# Fitting a minibinder to an anti-sigma factor antagonist

The surface this minibinder covers, on an anti-sigma factor antagonist from *Streptomyces*, is made of helices and their neighboring loops. Cysteines and leucines give it a greasy character, mixed with charged and polar side chains. The binder, 90 residues long, lays two helices against it.

Target sequence: MPETHEPSAPAPAAGPTVLALPGEIDLATVPALSARLDALTARPRPDLVLDLRPTEFIDCAGLGVLCRARNRVLARRGRLRLVTDSARFLRMLRVTGLGGVFEVQPRLPDLPAGTYSRC

Starting binder: MTVIVDLRFPPGADARRIAEHNKSGIADVLRAQPGYRVRVTVTVDEARRRARITVRSNMPEERMRRAVREYIAQFVETYGPKIRFEVRPA

Computed backbone of the complex, before any changes:
């Protein structure tokens, strides 16, 4: 049996895993990001928040990585949320047929301390 | 429904890497759309600097072709302006 579930003390309800994605999400940065997201979604019911507010640029390669993460999350009955109010990004989603596909919100959800991390 | 992407590469381009990247990206984008099963395959002819990506899905052909064309066009514009491509139904 894979240890090491620690069942003797009930954990508080866990908040989502939050990952900020500063800078460019493009062909040069996608391999590292994809590996990170594959790891974060390799568990049952992953609950992931990707904060795109510090993202300065994202293109089709970046969009592919976000779609991959979403596909993996949904296959595991999890939840993926994107945080952004970028009109350009929302327009990119619409023209590529992804309007309404992602759960998008303008601000982070309320979070327990210590759940936020940067990529 | 089947959509074909034919790619022609300039000398010096890494045709296999580019074709495999676009195969994976197209698959991921199309699979994110609800209610569709998607299979994407690629063949690469390095000697002739050509590749073919084949996209099969239960998605309506026009919707599939448009999404695939949008993906490839943006990639070529951003990363490979001398790559030629055609997107067509089988």

All structures and binding changes here come from computer prediction, with nothing measured at the bench.

At the start, the binder's first helix sets H21 against the target's L27, and D28, V29 and A32 around the target helix bearing C67, R68, R70 and N71. The binder's second helix gathers Y71, Q74, F75 and Y79 around the target's D59 and C60. Each design is built from, and compared with, the best one so far, called the template.

## The first helix and its partners

The first design carries the mutation D28M, and computed binding goes down. In the template, D28 lies against the target's R68 while its backbone hydrogen-bonds to the target's N71. Aspartate plausibly suits the positive arginine, an attraction that neutral methionine cannot offer. The mutant cannot be placed reliably on the target, however, so its contacts are unknown.

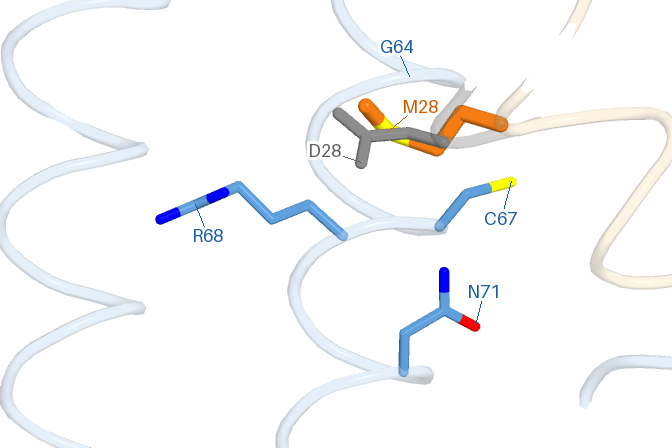
D28M near the target's C67, R68 and N71, with the old side chain in gray, the new one in orange and target residues in blue. In every panel, a dashed line is a polar contact in that particular model; a bond that most other predictions lack is treated as absent in the text.

A32Y and Y79I together underperform in silico. The binder's small A32 sits against the target's C67, close enough for its backbone to hydrogen-bond to R70 and N71. On the second helix, Y79 touches the target's L27 and D59 and hydrogen-bonds to both. Tyrosine may crowd the first site, and isoleucine lacks a hydroxyl for the second, but with no dependable structure and both changed at once, the cause stays open.

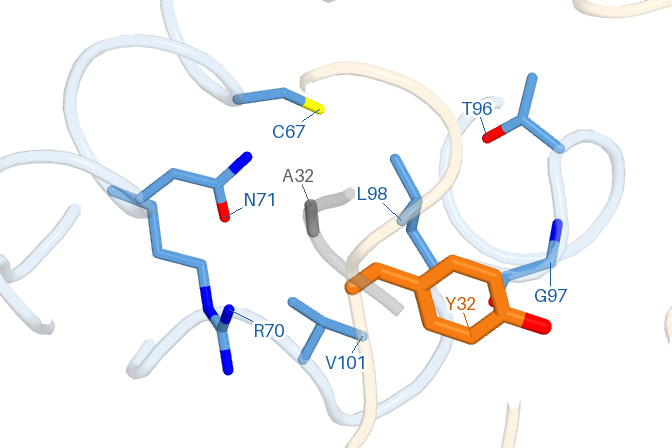
A32Y among the target's C67, R70, N71 and L98.

With H21W, computed binding stays about level. Histidine at this first-helix position touches the target's L27, and the larger tryptophan also reaches the target's V30 and A61. There seems to be room for a big ring, but covering more surface brings no clear benefit. The template keeps H21.

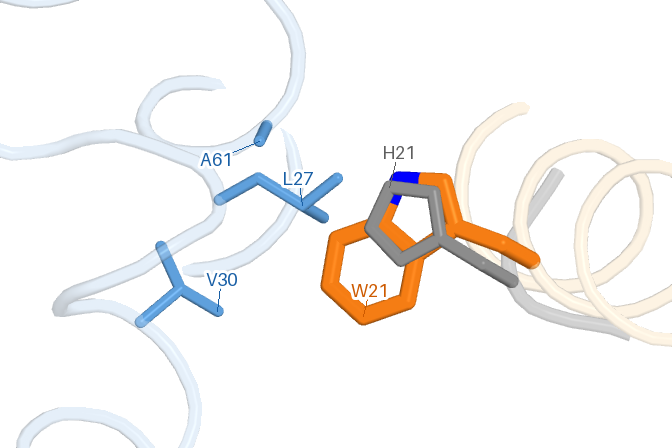
H21W beside the target's L27, V30 and A61.

## The second helix, from the target's G97 to C60

R63G also leaves computed binding essentially unchanged. This second-helix arginine only grazes the target's G97, and glycine makes no lasting contact. Elsewhere, the binder's Q33 settles against G97, while A32 loses its backbone hydrogen bond to the target's N71. The arginine appears to contribute little, and the mutation is not carried forward.

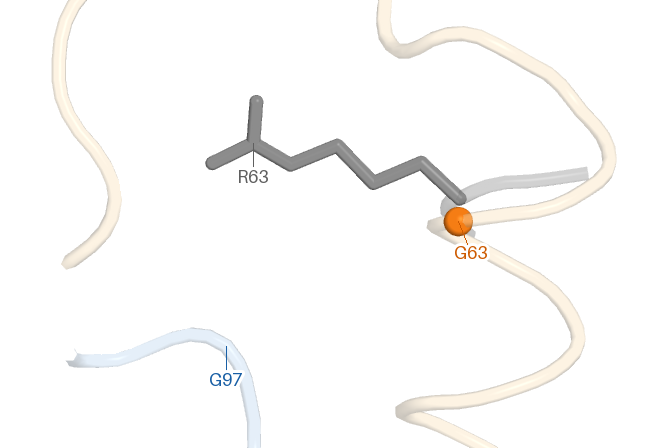
R63G next to the target's G97.

Pairing D28L with Q74P sends computed binding down. Position 28 again loses its negative charge beside the target's R68. Q74, on the second helix, normally rests against the target's D59 and C60 and hydrogen-bonds to the C60 backbone. Proline cannot make that bond and tends to disrupt helices. Either mutation could be responsible, and the predicted complex is too uncertain to say more.

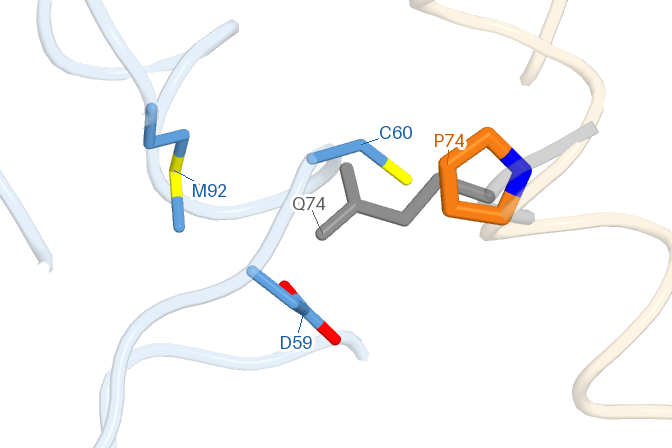
Q74P, laid onto the template's pose, with the target's D59, C60 and M92.

The design with A32R and Y71F underperforms in silico. Arginine puts a long, charged chain where alanine nestles against the target's C67, while phenylalanine removes the hydroxyl from a ring touching the target's C60. No trustworthy binding position emerges. Crowding at position 32 would fit the earlier tyrosine result, although Y71F may share the blame.

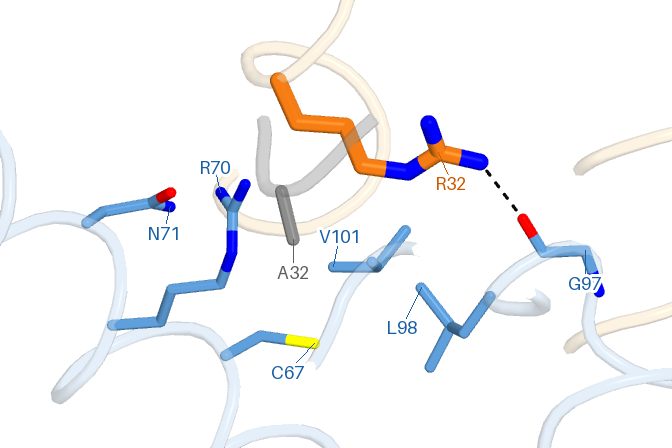
A32R among the target's C67, R70, N71 and L98.

Next comes Q74M, and computed binding goes up sharply. Methionine gives up glutamine's hydrogen bond to the target's C60 backbone, keeps contact with D59 and C60, and reaches the target's M92. A flexible, nonpolar chain probably suits these sulfur-containing neighbors better than an amide does.

Other contacts shift too. The binder's Q33 hydrogen-bonds to the target's T96 backbone and leans on G97, and the binder's A67 meets T96, while A32 loses its bond to the target's N71. This design becomes the template.

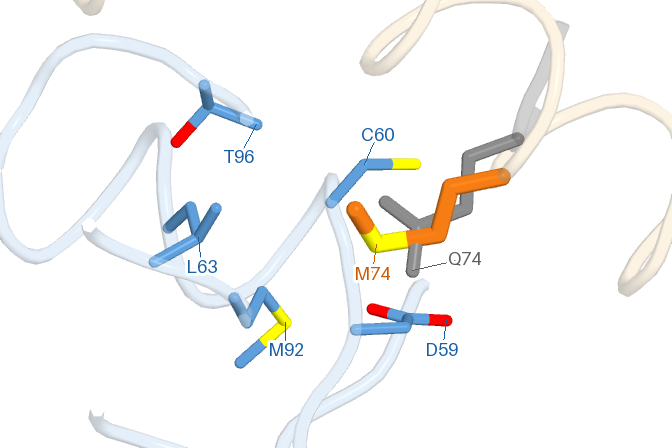
Q74M with the target's D59, C60, L63, M92 and T96.

## Around the target's N71 and G97 loop

R31P combined with A67L underperforms badly in silico. The binder's R31 only brushes the target's N71, and proline loses even that, possibly distorting the first helix. On the second helix, A67 sits against the target's T96, yet the larger leucine merely skims T96 and G97, suggesting a poorer fit. The binder's H21 gains a contact with the target's A61, which does not rescue the pair.

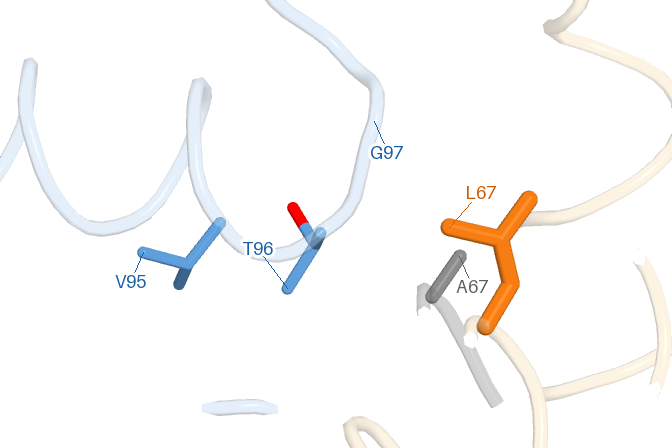
A67L beside the target's V95, T96 and G97.

R31S combined with Q33F outperforms the template by a wide margin in silico. Serine, like arginine, makes only glancing contact with the target's N71. In the loop after the first helix, F33 trades glutamine's hydrogen bonds to the target's T96 and G97 backbone for packing against G97 and L98. The binder's V29 shifts from the target's L98 to L63, and its E70 replaces A67 against the target's T96.

An aromatic ring covering leucine is an appealing explanation, though neither mutation is tested alone. Both join Q74M in the template.

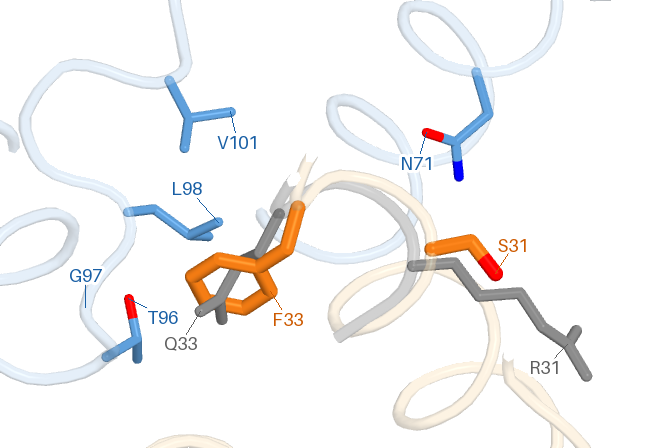
Q33F and R31S with the target's N71, T96, G97, L98 and V101.

Computed binding goes down with S31Y. Tyrosine and serine alike just skim the target's N71, so the contacts do not explain the drop. Even a position that looks peripheral can matter, and serine stays.

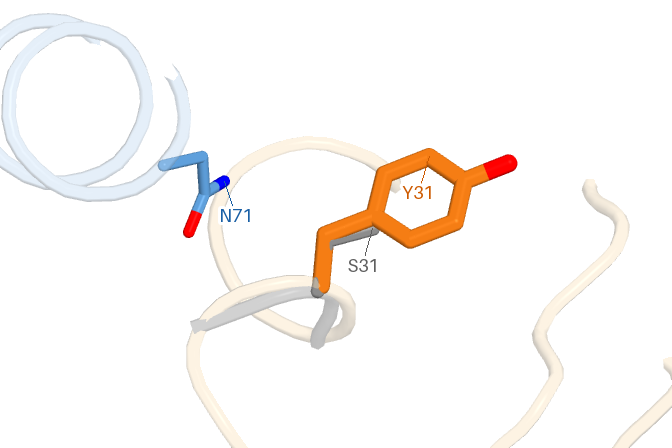
S31Y next to the target's N71.

## The helix faces and their edges

H21R and Y71A together drive computed binding far down. The template's H21 lies against the target's L27, and its Y71 against the target's C60. Arginine brings a charge to a greasy neighbor, while alanine strips away the ring covering the cysteine. Both are plausible costs, but the mutant's placement is too doubtful to separate them.

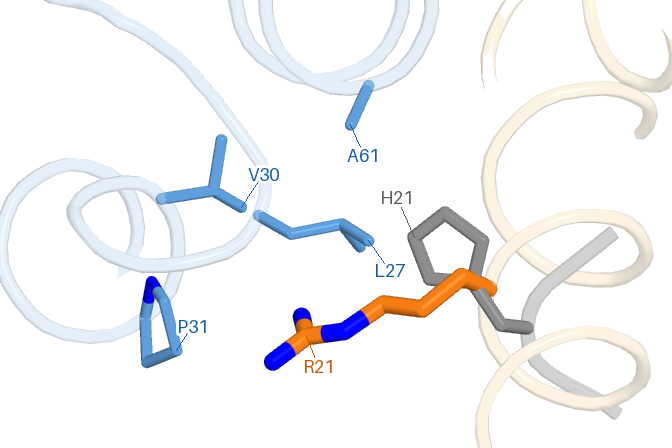
H21R near the target's L27, V30, P31 and A61.

A design bearing E20R and A32L underperforms heavily in silico. Both sit on the first helix, where E20 has no regular partner on the target and A32 fits closely against the target's C67. There is no reliable model of the new contacts. Tyrosine, arginine and leucine at position 32 now all accompany losses, which suggests limited space, although each arrives with another mutation.

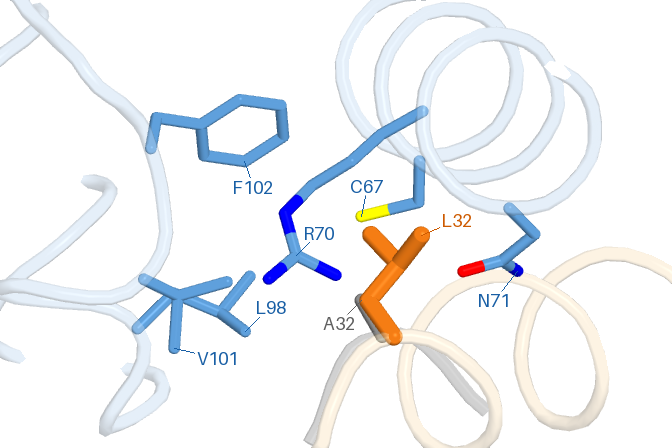
A32L, laid onto the template's pose, with the target's C67, R70, N71 and L98.

With S31G and R66S, computed binding goes down. Glycine keeps the faint contact with the target's N71, but its flexibility may loosen the first helix. On the second helix, R66 hydrogen-bonds to the backbone of the target's R94 and V95, whereas serine makes no consistent contact. Arginine's reach may therefore be useful, though the two effects cannot be told apart.

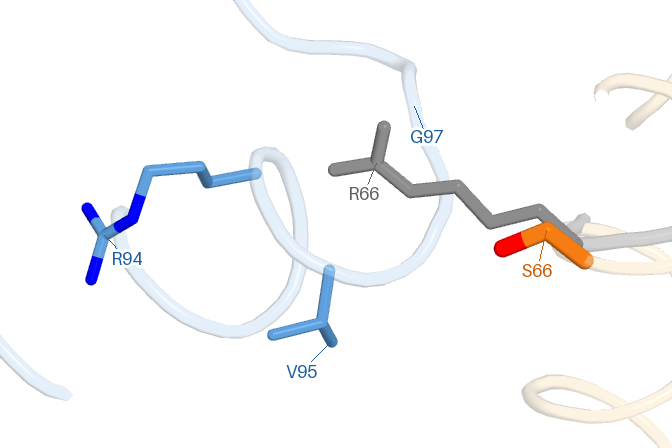
R66S beside the target's R94, V95 and G97.

## The acidic patch at the target's D26 and D59

E61I and T78R, both on the second helix, together outperform the template in silico. The binder's position 61 has no stable contact with the target before or after. T78 only grazes the target's D59, but arginine forms salt bridges with D26 and D59 and lies against F57 and D59. A positive side chain is a natural match for these aspartates, though an indirect contribution from E61I remains possible. Both mutations enter the template.

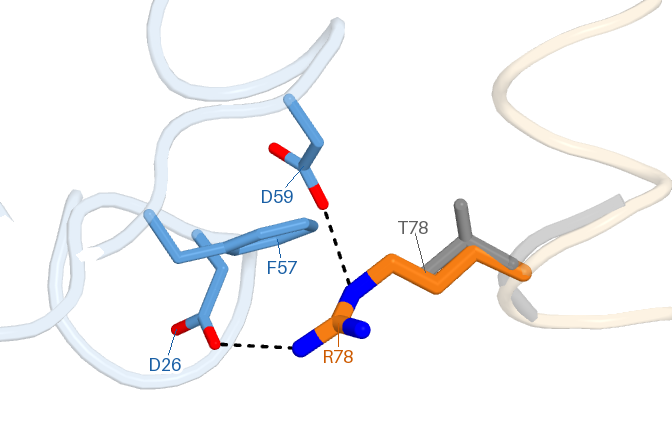
T78R with the target's D26, F57 and D59.

Changing that position again, with R78I, leaves computed binding about where it is. Isoleucine loses the salt bridges and the contact with the target's F57 but still rests against D59. Meanwhile, the binder's F33 reaches the target's V101, and its M74 touches D59.

The salt bridges thus appear dispensable. Perhaps what counts is packing against D59, which arginine and isoleucine both do more fully than threonine, or perhaps the new contacts compensate. The template retains R78.

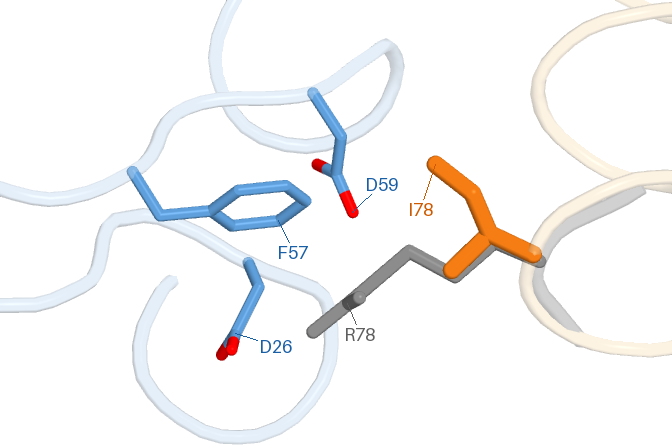
R78I with the target's D26, F57 and D59.

## The nonpolar middle and its rim

Computed binding goes down steeply with V29A and F75M. The first helix's V29 fits against the target's L63 and C67, whereas alanine only brushes G64, C67 and L98. On the second helix, methionine keeps phenylalanine's contact with the target's C60 and adds D59.

The binder's R17 and H21 gain contacts around the target's L27, but backbone hydrogen bonds from D28 to the target's N71 and from A32 to the target's R70 disappear. So does the contact between the binder's E70 and the target's T96. Shrinking valine may unseat the first helix, although losing the F75 ring could also matter.

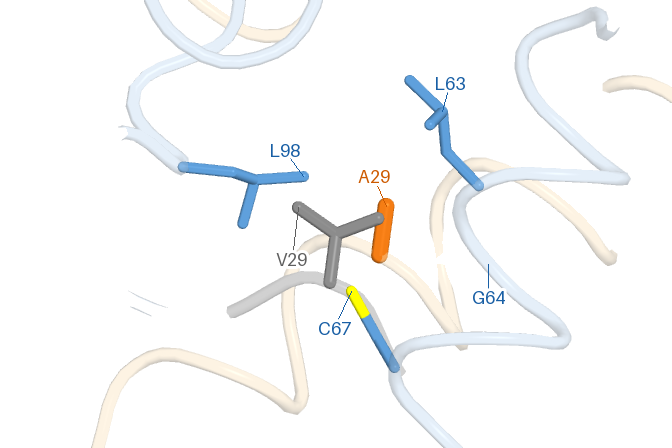
V29A among the target's L63, G64, C67 and L98.

The pair F33D and R66E underperforms severely in silico. Aspartate loses phenylalanine's hold on the target's G97 and L98. Glutamate cannot donate arginine's hydrogen bonds to the target's R94 and V95 backbone, and scarcely reaches V95. The binder's D28 also leaves the target's R68 and N71 for G64, its E70 loses the target's T96, and its V29 regains the target's L98. Negative charge probably suits neither a leucine surface nor backbone carbonyls, though each mutation's share is unknown.

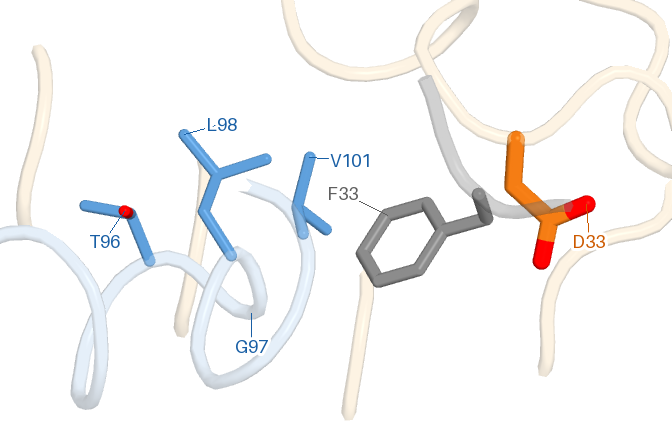
F33D beside the target's T96, G97, L98 and V101.

E70S with R78I performs on a par with the template in silico. The second helix's E70 lies along the target's V95 and T96, and serine keeps the T96 contact while hydrogen-bonding to the V95 backbone. Isoleucine again gives up the salt bridges but stays against the target's D59. The binder's F33, R66 and M74 gain contacts with the target's V101, G97 and D59, respectively. These exchanges seem to balance, and neither mutation is kept.

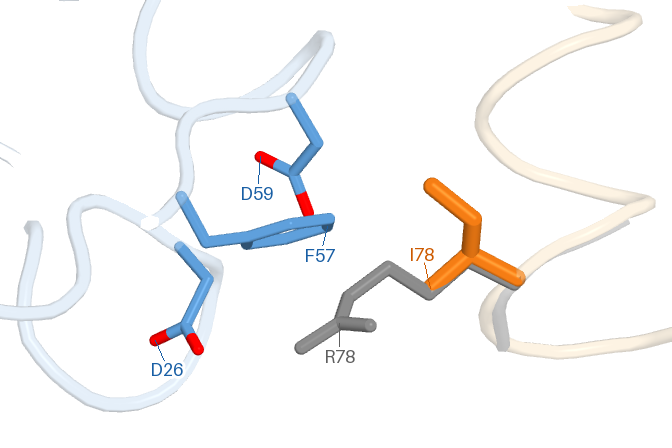
R78I, from the design that also carries E70S, near the target's D26, F57 and D59.

## What this surface wants

The best design overall carries R31S, Q33F, E61I, Q74M and T78R. Its computed binding is far above that of the starting binder, and its interface is predicted with confidence.

Final binder: MTVIVDLRFPPGADARRIAEHNKSGIADVLSAFPGYRVRVTVTVDEARRRARITVRSNMPIERMRRAVREYIAMFVERYGPKIRFEVRPA

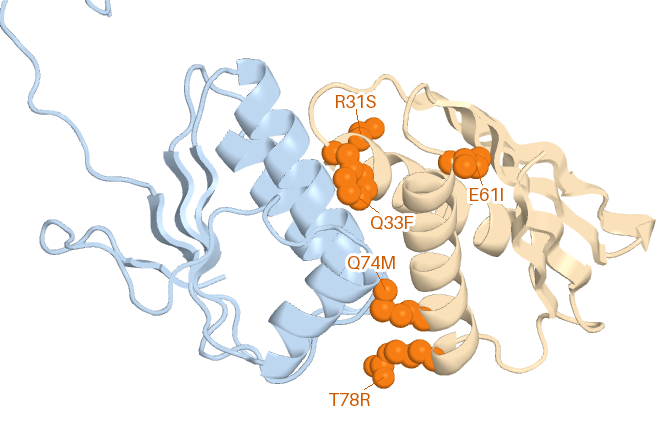
The whole final complex, with the target in pale blue, the binder in pale orange and side chains that differ from the start as orange spheres.

The predictions favor nonpolar side chains over the target's greasy middle. The clearest case is methionine at binder position 74, reaching the target's C60 and M92. Paired mutations give less direct support for phenylalanine at 33 against the target's G97 and L98, valine at 29 against L63 and C67, and aromatic rings at 71 and 75 around C60.

At the rim, the predictions favor keeping the binder's D28 beside the target's R68, its R66 within reach of the target's R94 and V95 backbone, and its Y79 bonded to the target's L27 and D59. Of these, only D28 is tested alone. Binder position 78 does about equally well with arginine or isoleucine against D59, so charge there looks optional.

The modelled results argue for keeping binder position 32 small, and for serine over tyrosine at 31. They also warn against prolines in the contacting helices, added bulk at 67, trimming 29 or 71 to alanine, and acidic side chains at 33 and 66, though each of these warnings rests on mutations made in pairs.